# Editing a minibinder against an NrS-1 polymerase-like HBD domain

This site asks one small protein to satisfy three kinds of chemistry: scattered lysines and arginines, an exposed aromatic patch, and a strand edge offering backbone hydrogen bonds. The target was an NrS-1 polymerase-like HBD domain-containing protein from Eubacteriales, possibly just one domain of it, and the binder had 87 residues. All structures and binding effects here were computed, not measured, and may be mistaken.

Target: MALGVVDLYDGLGFMLGDGIFGVDIDGVELNDPVVREVLTTLNSYAEVSPSGKGIHVICLGKKPKGACRKANFECYDKRRFFTVTGNVIEPYRTLSYCTESIKPLYAKYLARQEKTFLTTPTHLGGGESLTDREVIEKASRSDKFSQLYHYGNDSGDASRNDMTLINMLIFWTGGNVAQIDRLYRSSALMRPKWDRRQSGSTYGQMTINKCLRTYRGSYYRHNYYN

Starting binder: MKKVAAMVNVNGNDILVINAFDGPEVDTLEVPLEDAMEVLEGYDPEEVKNAVLDGDVYKDGNIFKVILYVDGEEAATFTVIRLPESR

Computed backbone of the complex, before any changes:
């Protein structure tokens, strides 16, 4: 870690990353038993948060897999920016390796009982109108969409991959047949079979129609309030 | 359990919607956001509604295990059971 020996600066930000994680408790006073437990267990660099109503502890090592927040307790190792205040909590002025010491705290404060939800199929409303470029940009965040659209078939069955891509395109296009066809044709799955005719229809037309008839998924919506 | 492709969003009726895609098989899982917040302790419903949501979904028949990500970070793991329609 490049910042392990640097004196802390009021208001200076710090990106968490490889080999470093943070523990944050918000909305507590320094005399709260949870603060003492965390500080003594981790024995690492600790400071008072910018609000004065919490602590930040910076740790070397790896945090346990799983959720990063519960109630007022947080544990981060990625894509998070701690504001480093410099309000050191004595004697916690130096970084420690906390891969093992975080585990009992994680189990106590961040572990959750698993929940099971019941659901029944419902009828979902119509989709948004997106351009081809917007669909490709948004859908490509999915690893499976990127594989099929940009890189082509994987080791799986080609006809099933066609249907997977088409069903994902139904989600993004709201079932717009012309747009689905156009996007499939621009994908890495496109092959001569798409235009093979049978009984007055192409394989592509039949496949899109089959997927639309059986589609019971939702459609993309631009935002929660329209 | 088999990993399936998934897309996750909160719709305009405050329902967490998970669509699972596996060839011709498309499954829609709906959890009212209010109920989903039970597994998202430390998150604010407005934060979740405005986030980029994603999920790893594993299917076994009508049982789905979901690992939910909020803005790229793992946020919850839960199970959804899709009730049969035969009634």
């Amino acid at each position: 870690m490049a910042l392990g020996v640097v004196d802390l600066y009021d208001g200076l930000g710090f990106m968490l990353g490889d080999g470093i994680f943070g523990v944050d408790i918000d909305g507590v006073e320094l005399n709260d038993p949870v603060v003492r437990e965390v500080l003594t267990t981790l024995n690492s660099y600790a400071e008072v948060s910018p609000s004065g109503k919490g602590i930040h502890v910076i740790c070397l090592g790896k945090k346990p897999k799983g959720a990063c927040r519960k109630a007022n307790f947080e544990c981060y190792d990625k894509r998070r920016f701690f504001t480093v205040t410099g309000n050191v909590i004595e004697p916690y002025r130096t970084l420690s390796y906390c891969t093992e010491s975080i585990k009992p705290l994680y189990a106590k404060y961040l572990a959750r009982q698993e929940k099971t939800f019941l659901t029944t199929p419902t009828h979902l409303g119509g989709g948004e109108s997106l351009t081809d470029r917007e669909v490709i940009e948004k859908a490509s965040r999915s690893d499976k969409f990127s594989q099929l659209y940009h890189y082509g078939n994987d080791s799986g069955d080609a006809s099933r991959n066609d249907m997977t891509l088409i069903n994902m395109l139904i989600f993004w296009t709201g079932g717009n047949v012309a747009q689905i066809d156009r996007l499939y044709r621009s994908s890495a799955l496109m092959r001569p079979k798409w235009d093979r005719r049978q009984s007055g229809s192409t394989y592509g037309q039949m496949t899109i129609n089959k997927c639309l008839r059986t589609y019971r998924g939702s459609y993309y919506r631009h935002n929660y309030y329209n | 359990m088999k990993k399936v492709a998934a897309m996750v969003n909160v719709n305009g009726n405050d329902i967490l919607v998970i669509n699972a895609f596996d060839g011709p098989e498309v499954d829609t899982l709906e959890v009212p956001l209010e109920d989903a917040m039970e597994v998202l302790e430390g998150y604010d419903p407005e934060e979740v509604k405005n986030a980029v949501l994603d999920g790893d979904v594993y299917k076994d028949g009508n049982i789905f295990k979901v690992i939910l990500y909020v803005d790229g970070e793992e946020a919850a793991t839960f199970t959804v059971i899709r009730l049969p329609e035969s009634r």

Trial 1. The binder received Ala5→Asp and Ile15→Glu, in its first two strands, and the loop edit Glu41→Lys. Ala5 had rested against target Lys144, Ile15 had no steady partner, and Glu41 had bonded to target Lys70 and Arg112. The variant was predicted to bind more tightly and became the running best. Asp5 formed a salt bridge with Lys144 and Glu15 with target Arg221, while Lys41 only grazed the surface. Two new charge pairs plausibly outweighed the bonds surrendered.

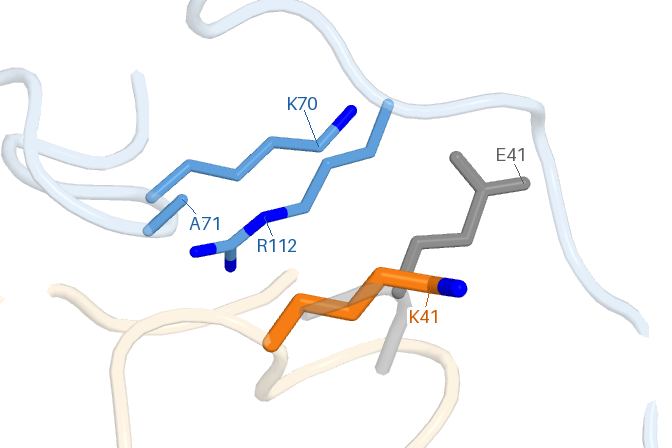
Glu41→Lys beside target Lys70, Ala71 and Arg112, with the old side chain gray, the new one orange and target residues blue. Here and below, any dashes link polar atoms that lie close in one sampled model; the text counts only contacts that most of the models share.

Trial 2. Glu73→Ala and Glu74→Val altered the binder's sixth strand. Glu73 had touched target Cys68, Tyr76 and Arg80, and Glu74 had lain against Gly66. The pair was predicted to be harmless but no improvement, and was set aside. Ala73 lost its partners, Val74 met target Ala107, and contacts with target Arg69 disappeared, suggesting that this edge was dispensable or its losses were offset.

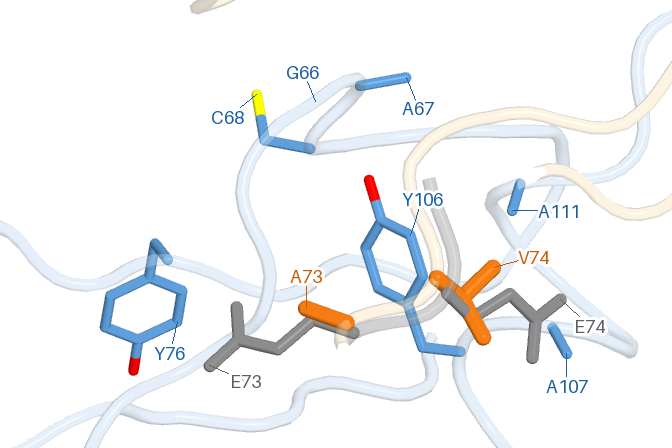
Glu73→Ala and Glu74→Val near target Gly66, Cys68, Tyr76 and Ala107.

Trial 3. Ala6→Ser changed a first-strand residue that skimmed target Lys144, and Asn13→Asp a loop residue that hydrogen-bonded to Arg221 through the backbone. Together they were predicted to be helpful, and both were kept. Ser6 remained peripheral, whereas Asp13 formed a salt bridge with Arg221. That attraction was the likelier cause, though untested alone.

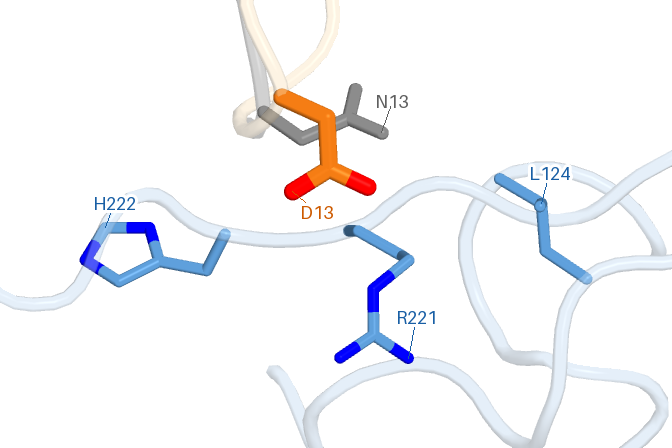
Asn13→Asp with target Leu124, Arg221 and His222.

Trial 4. Asn9→Pro replaced a loop residue lying on target Phe171 and Trp172, and Val39→Ala shortened a first-helix residue touching Arg112, Lys115 and Phe117. Tighter binding was predicted, making this the running best. Pro9 retained both aromatic partners, and Ala39 gave up Phe117. Binder Asn11 reached Phe171, Asp13 moved to target Asn223, and Asp14 took over the bridge to Arg221. Proline's rigid, nonpolar ring may have suited the aromatics and organized the loop.

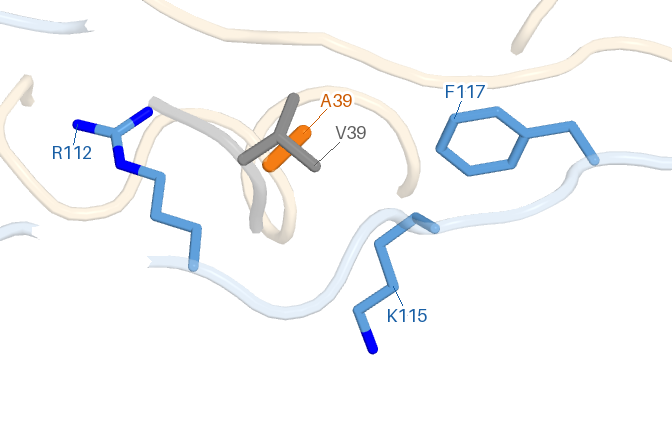
Val39→Ala beside target Arg112, Lys115 and Phe117.

Trial 5. Asp5→Asn neutralized the first-strand partner of target Lys144, while Leu83→Gln changed a loop residue resting on target Leu118 and bonded to Thr119. This variant was predicted to bind more weakly and was dropped. Asn5 lost the salt bridge, and Gln83 kept only its backbone bond. Losing either the charge pair or the hydrophobic contact could have been responsible.

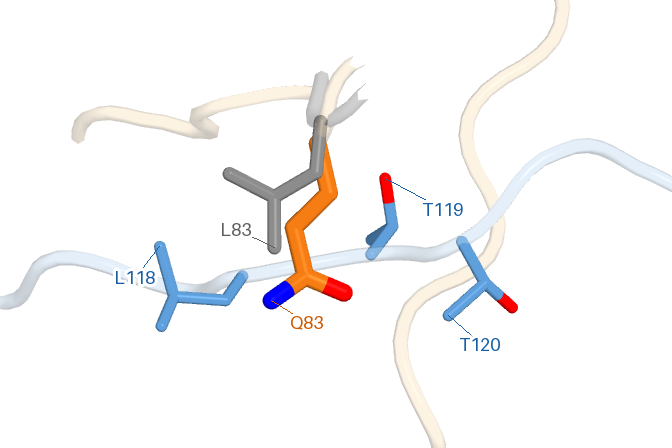
Leu83→Gln next to target Leu118, Thr119 and Thr120.

Trial 6. Two loop edits followed, Pro9→Ala and Lys41→Arg. Pro9 had covered target Phe171 and Trp172, and Lys41 had brushed Ala71. The combination was predicted to be very harmful and was discarded. Ala9 reached only Trp172, and Arg41 hovered by target Arg69 and Lys70. Reduced aromatic coverage and a bulky cation near other cations may both have contributed.

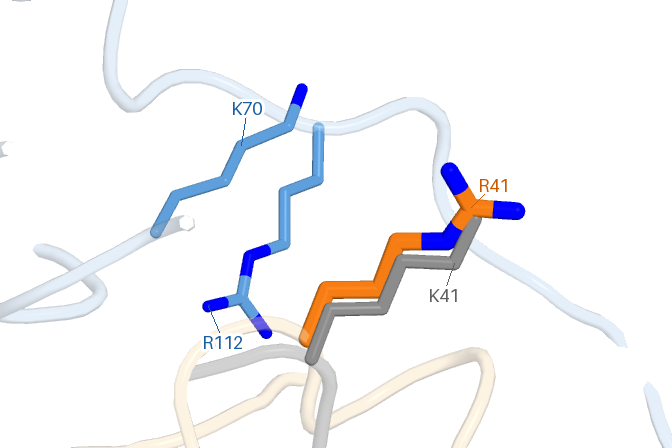
Lys41→Arg near target Lys70 and Arg112.

Trial 7. Glu15→Leu, Lys65→Gln and Phe78→Met changed the second, fifth and sixth strands. Glu15 had paired with target Arg221, Lys65 had scarcely met Glu114, and Phe78 had leaned on Lys115 and Phe117. Much weaker binding was predicted, and none was retained. The model could not place the binder reliably, so new contacts were unknown; removing a salt bridge and an aromatic contact together was a plausible cause.

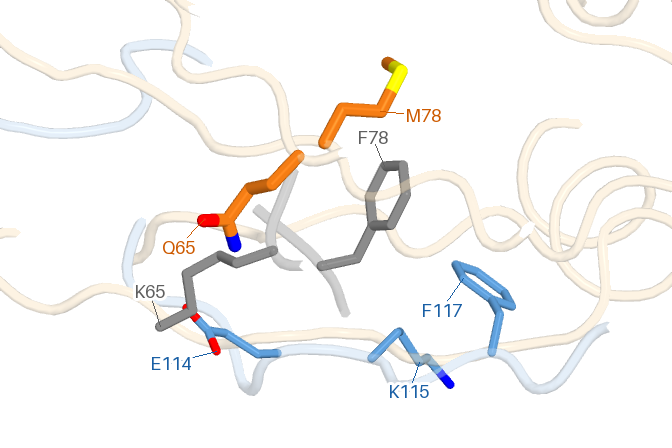
Phe78→Met and Lys65→Gln, overlaid on the earlier pose, with target Glu114, Lys115 and Phe117.

Trial 8. Glu15→Lys reversed the charge facing target Arg221, and Thr28→Val removed a hydroxyl from a third-strand residue touching target Gly217. These edits were predicted to be severely harmful and were rejected. Again no dependable binding arrangement emerged. Both replacements of Glu15 had removed its negative charge, which suggested that the acid mattered, although each had companions.

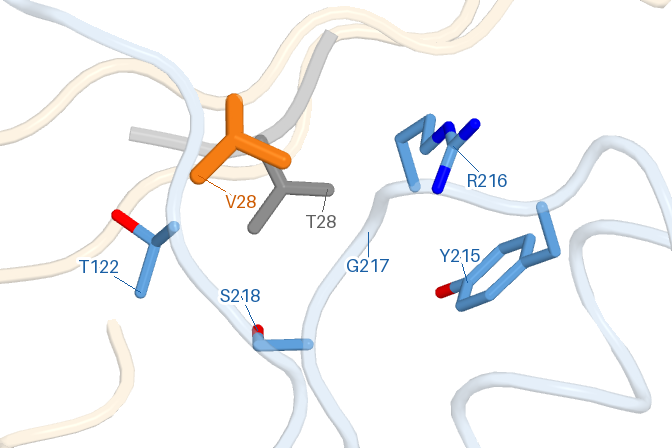
Thr28→Val among target Thr122, Tyr215, Arg216, Gly217 and Ser218.

Trial 9. Asp13→Asn and Asp14→Leu removed adjacent loop acids, the first hydrogen-bonded to target Asn223 and the second paired with Arg221. The variant was predicted to bind far more weakly, leaving the running best unchanged. Its position on the target was uncertain. Because earlier designs had accommodated Asn13, suspicion fell more on losing Asp14, or both charges at once.

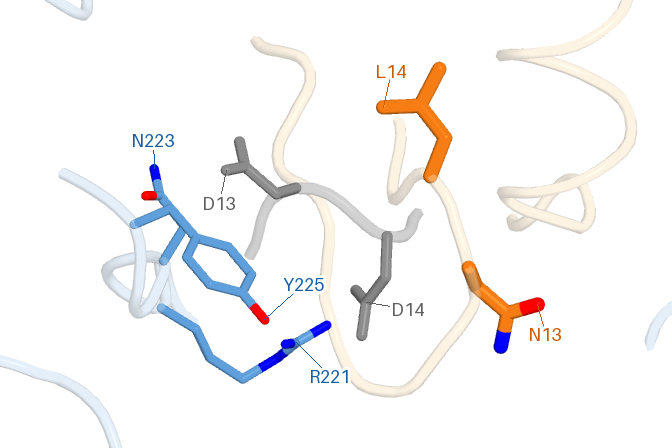
Asp13→Asn and Asp14→Leu, overlaid on the earlier pose, with target Arg221, Asn223 and Tyr225.

Trial 10. Lys2→Arg changed a loop residue near the like-charged target Arg160, and Val31→Ile enlarged a third-strand residue against Phe117. Though conservative, the pair was predicted to be very harmful and was not adopted. Arg2 found no steady partner and Ile31 still met Phe117, but the binder shifted, breaking the Asp5 salt bridge and Pro9's contact with Trp172. The extra bulk may have displaced it, though local contacts did not establish why.

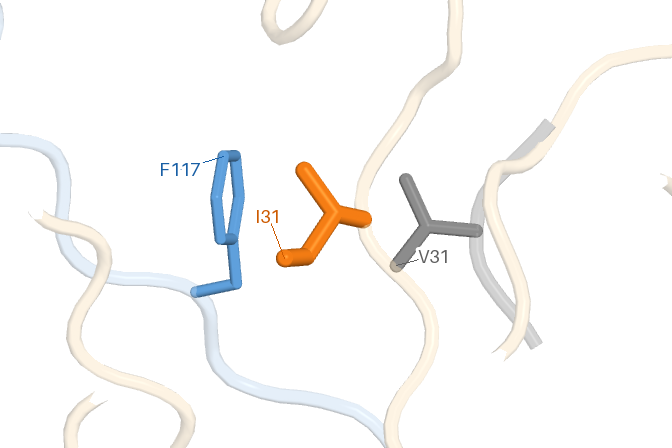
Val31→Ile against target Phe117.

Trial 11. Gly23→His added a side chain to a loop just touching target Arg160, Met163 and Asn167, and Glu74→Asn changed the sixth-strand neighbor of Gly66. Predicted binding was much weaker, so neither stayed. His23 packed against Arg160, Met163 and Thr164, hydrogen-bonding to the last, while Asn74 lost contact. Elsewhere, binder Asn11 left Phe171 and Gly12 lost its backbone bond to Arg221. Filling one gap may have pried another region loose.

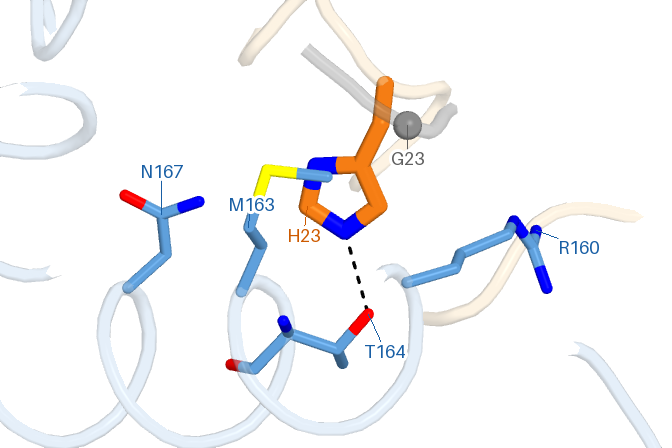
Gly23→His, with the old binder overlaid on the new pose, beside target Arg160, Met163, Thr164 and Asn167.

Trial 12. Pro9→Ala returned, now with Lys41→Glu, in the loops that had covered target Phe171 and Trp172 and grazed Ala71. The pair was predicted to be harmful and was dropped. Ala9 again missed Phe171, and Glu41 touched Lys70 without recovering its original salt bridge. The shared alanine was the natural suspect, while the milder loss than in trial 6 suggested that glutamate suited this basic neighborhood better than arginine.

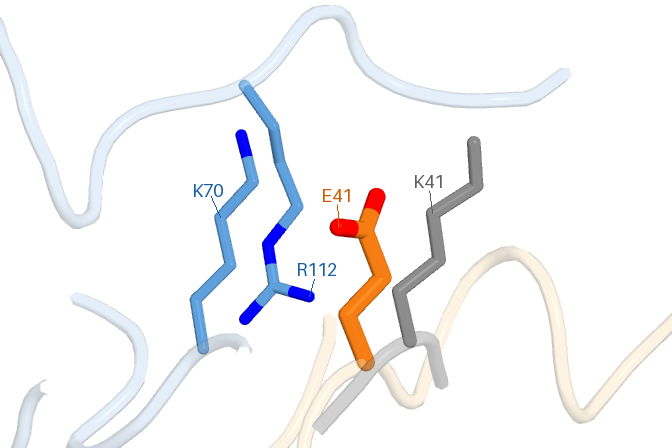
Lys41→Glu near target Lys70 and Arg112.

Trial 13. Tyr43→Ser shrank a loop residue lying on target Arg69, and Glu74→Arg reversed the sixth-strand charge beside Gly66. The design was predicted to bind far more weakly and was discarded. Neither replacement held a steady contact, the binder moved, and its Glu47 lost a salt bridge to Arg69. Trial 2 had shed the Arg69 contacts harmlessly, so the shift or added positive charge perhaps mattered more.

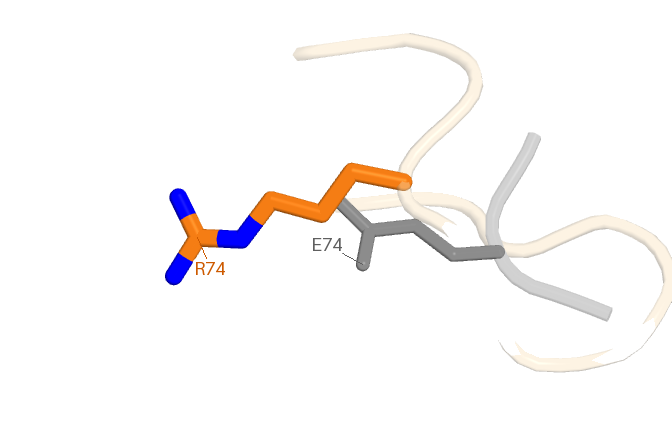
Glu74→Arg, with the old binder overlaid on the new pose and no target residue near enough to draw.

Trial 14. Val52→Lys changed a loop residue touching target Arg141, and Gly55→Ala a fourth-strand residue without a steady partner. The edits were predicted to be helpful and joined the running best. Lys52 formed a salt bridge with target Asp143, and the backbones of binder Asn50 and Ala51 bonded to Arg141. Here a cation had an acid to meet, although Ala55, still out of contact, might have helped by stiffening its strand.

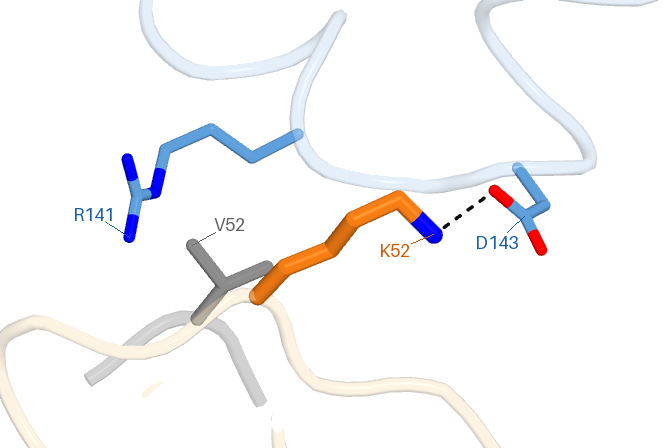
Val52→Lys with target Arg141 and Asp143.

Trial 15. Gly12→Ser and Asp13→Gly altered loop residues hydrogen-bonded to target Arg221 and Asn223, respectively. Far weaker binding was predicted, and both were rejected. Ser12 lost the backbone bond, Gly13 only skimmed Asn223, and binder Asn11 lost its hold on Phe171, Tyr219 and Arg221. The turn may have needed glycine's backbone freedom at position 12, the aspartate at 13, or both.

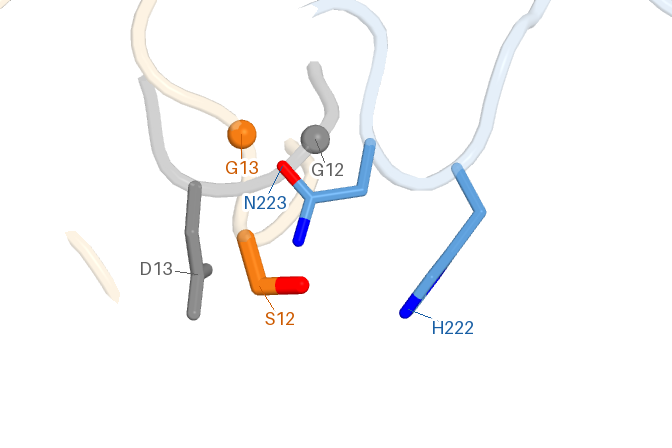
Gly12→Ser and Asp13→Gly, with the old binder overlaid on the new pose, near target His222 and Asn223.

The best design overall came from trial 14 and carried the edits of trials 1, 3, 4 and 14. It was predicted to bind far more tightly than the starting binder, with a confidently modelled interface.

Final binder: MKKVDSMVPVNGDDELVINAFDGPEVDTLEVPLEDAMEALKGYDPEEVKNAKLDADVYKDGNIFKVILYVDGEEAATFTVIRLPESR

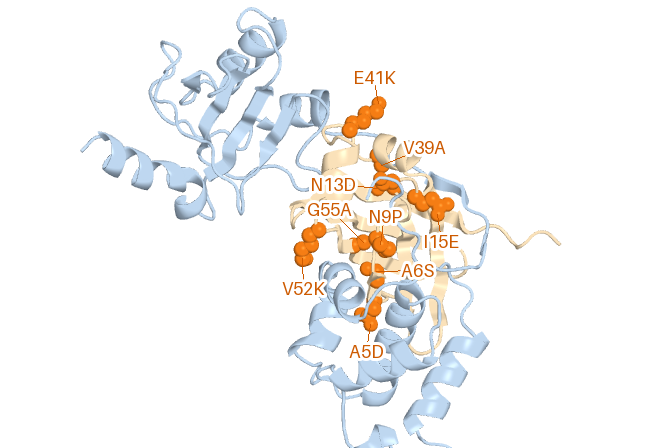
The final complex, with the target pale blue, the binder pale orange and side chains that differ from the start as orange spheres.

The predictions favored charges matched to specific partners: binder Asp5 for target Lys144, Asp14 and Glu15 for Arg221, and Lys52 for Asp143. They also favored nonpolar cover for target Phe171 and Trp172, supplied by binder Met7 and Pro9, followed by an Asn11–Gly12–Asp13 turn that hydrogen-bonded to the target's terminal loop. The modelled interface further rested on backbone pairing of binder Thr79, Ile81 and Leu83 with target Lys115, Phe117 and Thr119, with binder Val31 and Phe78 against Phe117 and Phe21 against Met168.

Since edits always came in groups, these preferences remained inferences. The predictions argued against removing the acids facing Lys144 and Arg221, shrinking Pro9, reshaping the turn, adding bulk at binder positions 23 or 31, and placing arginine at 41 or 74.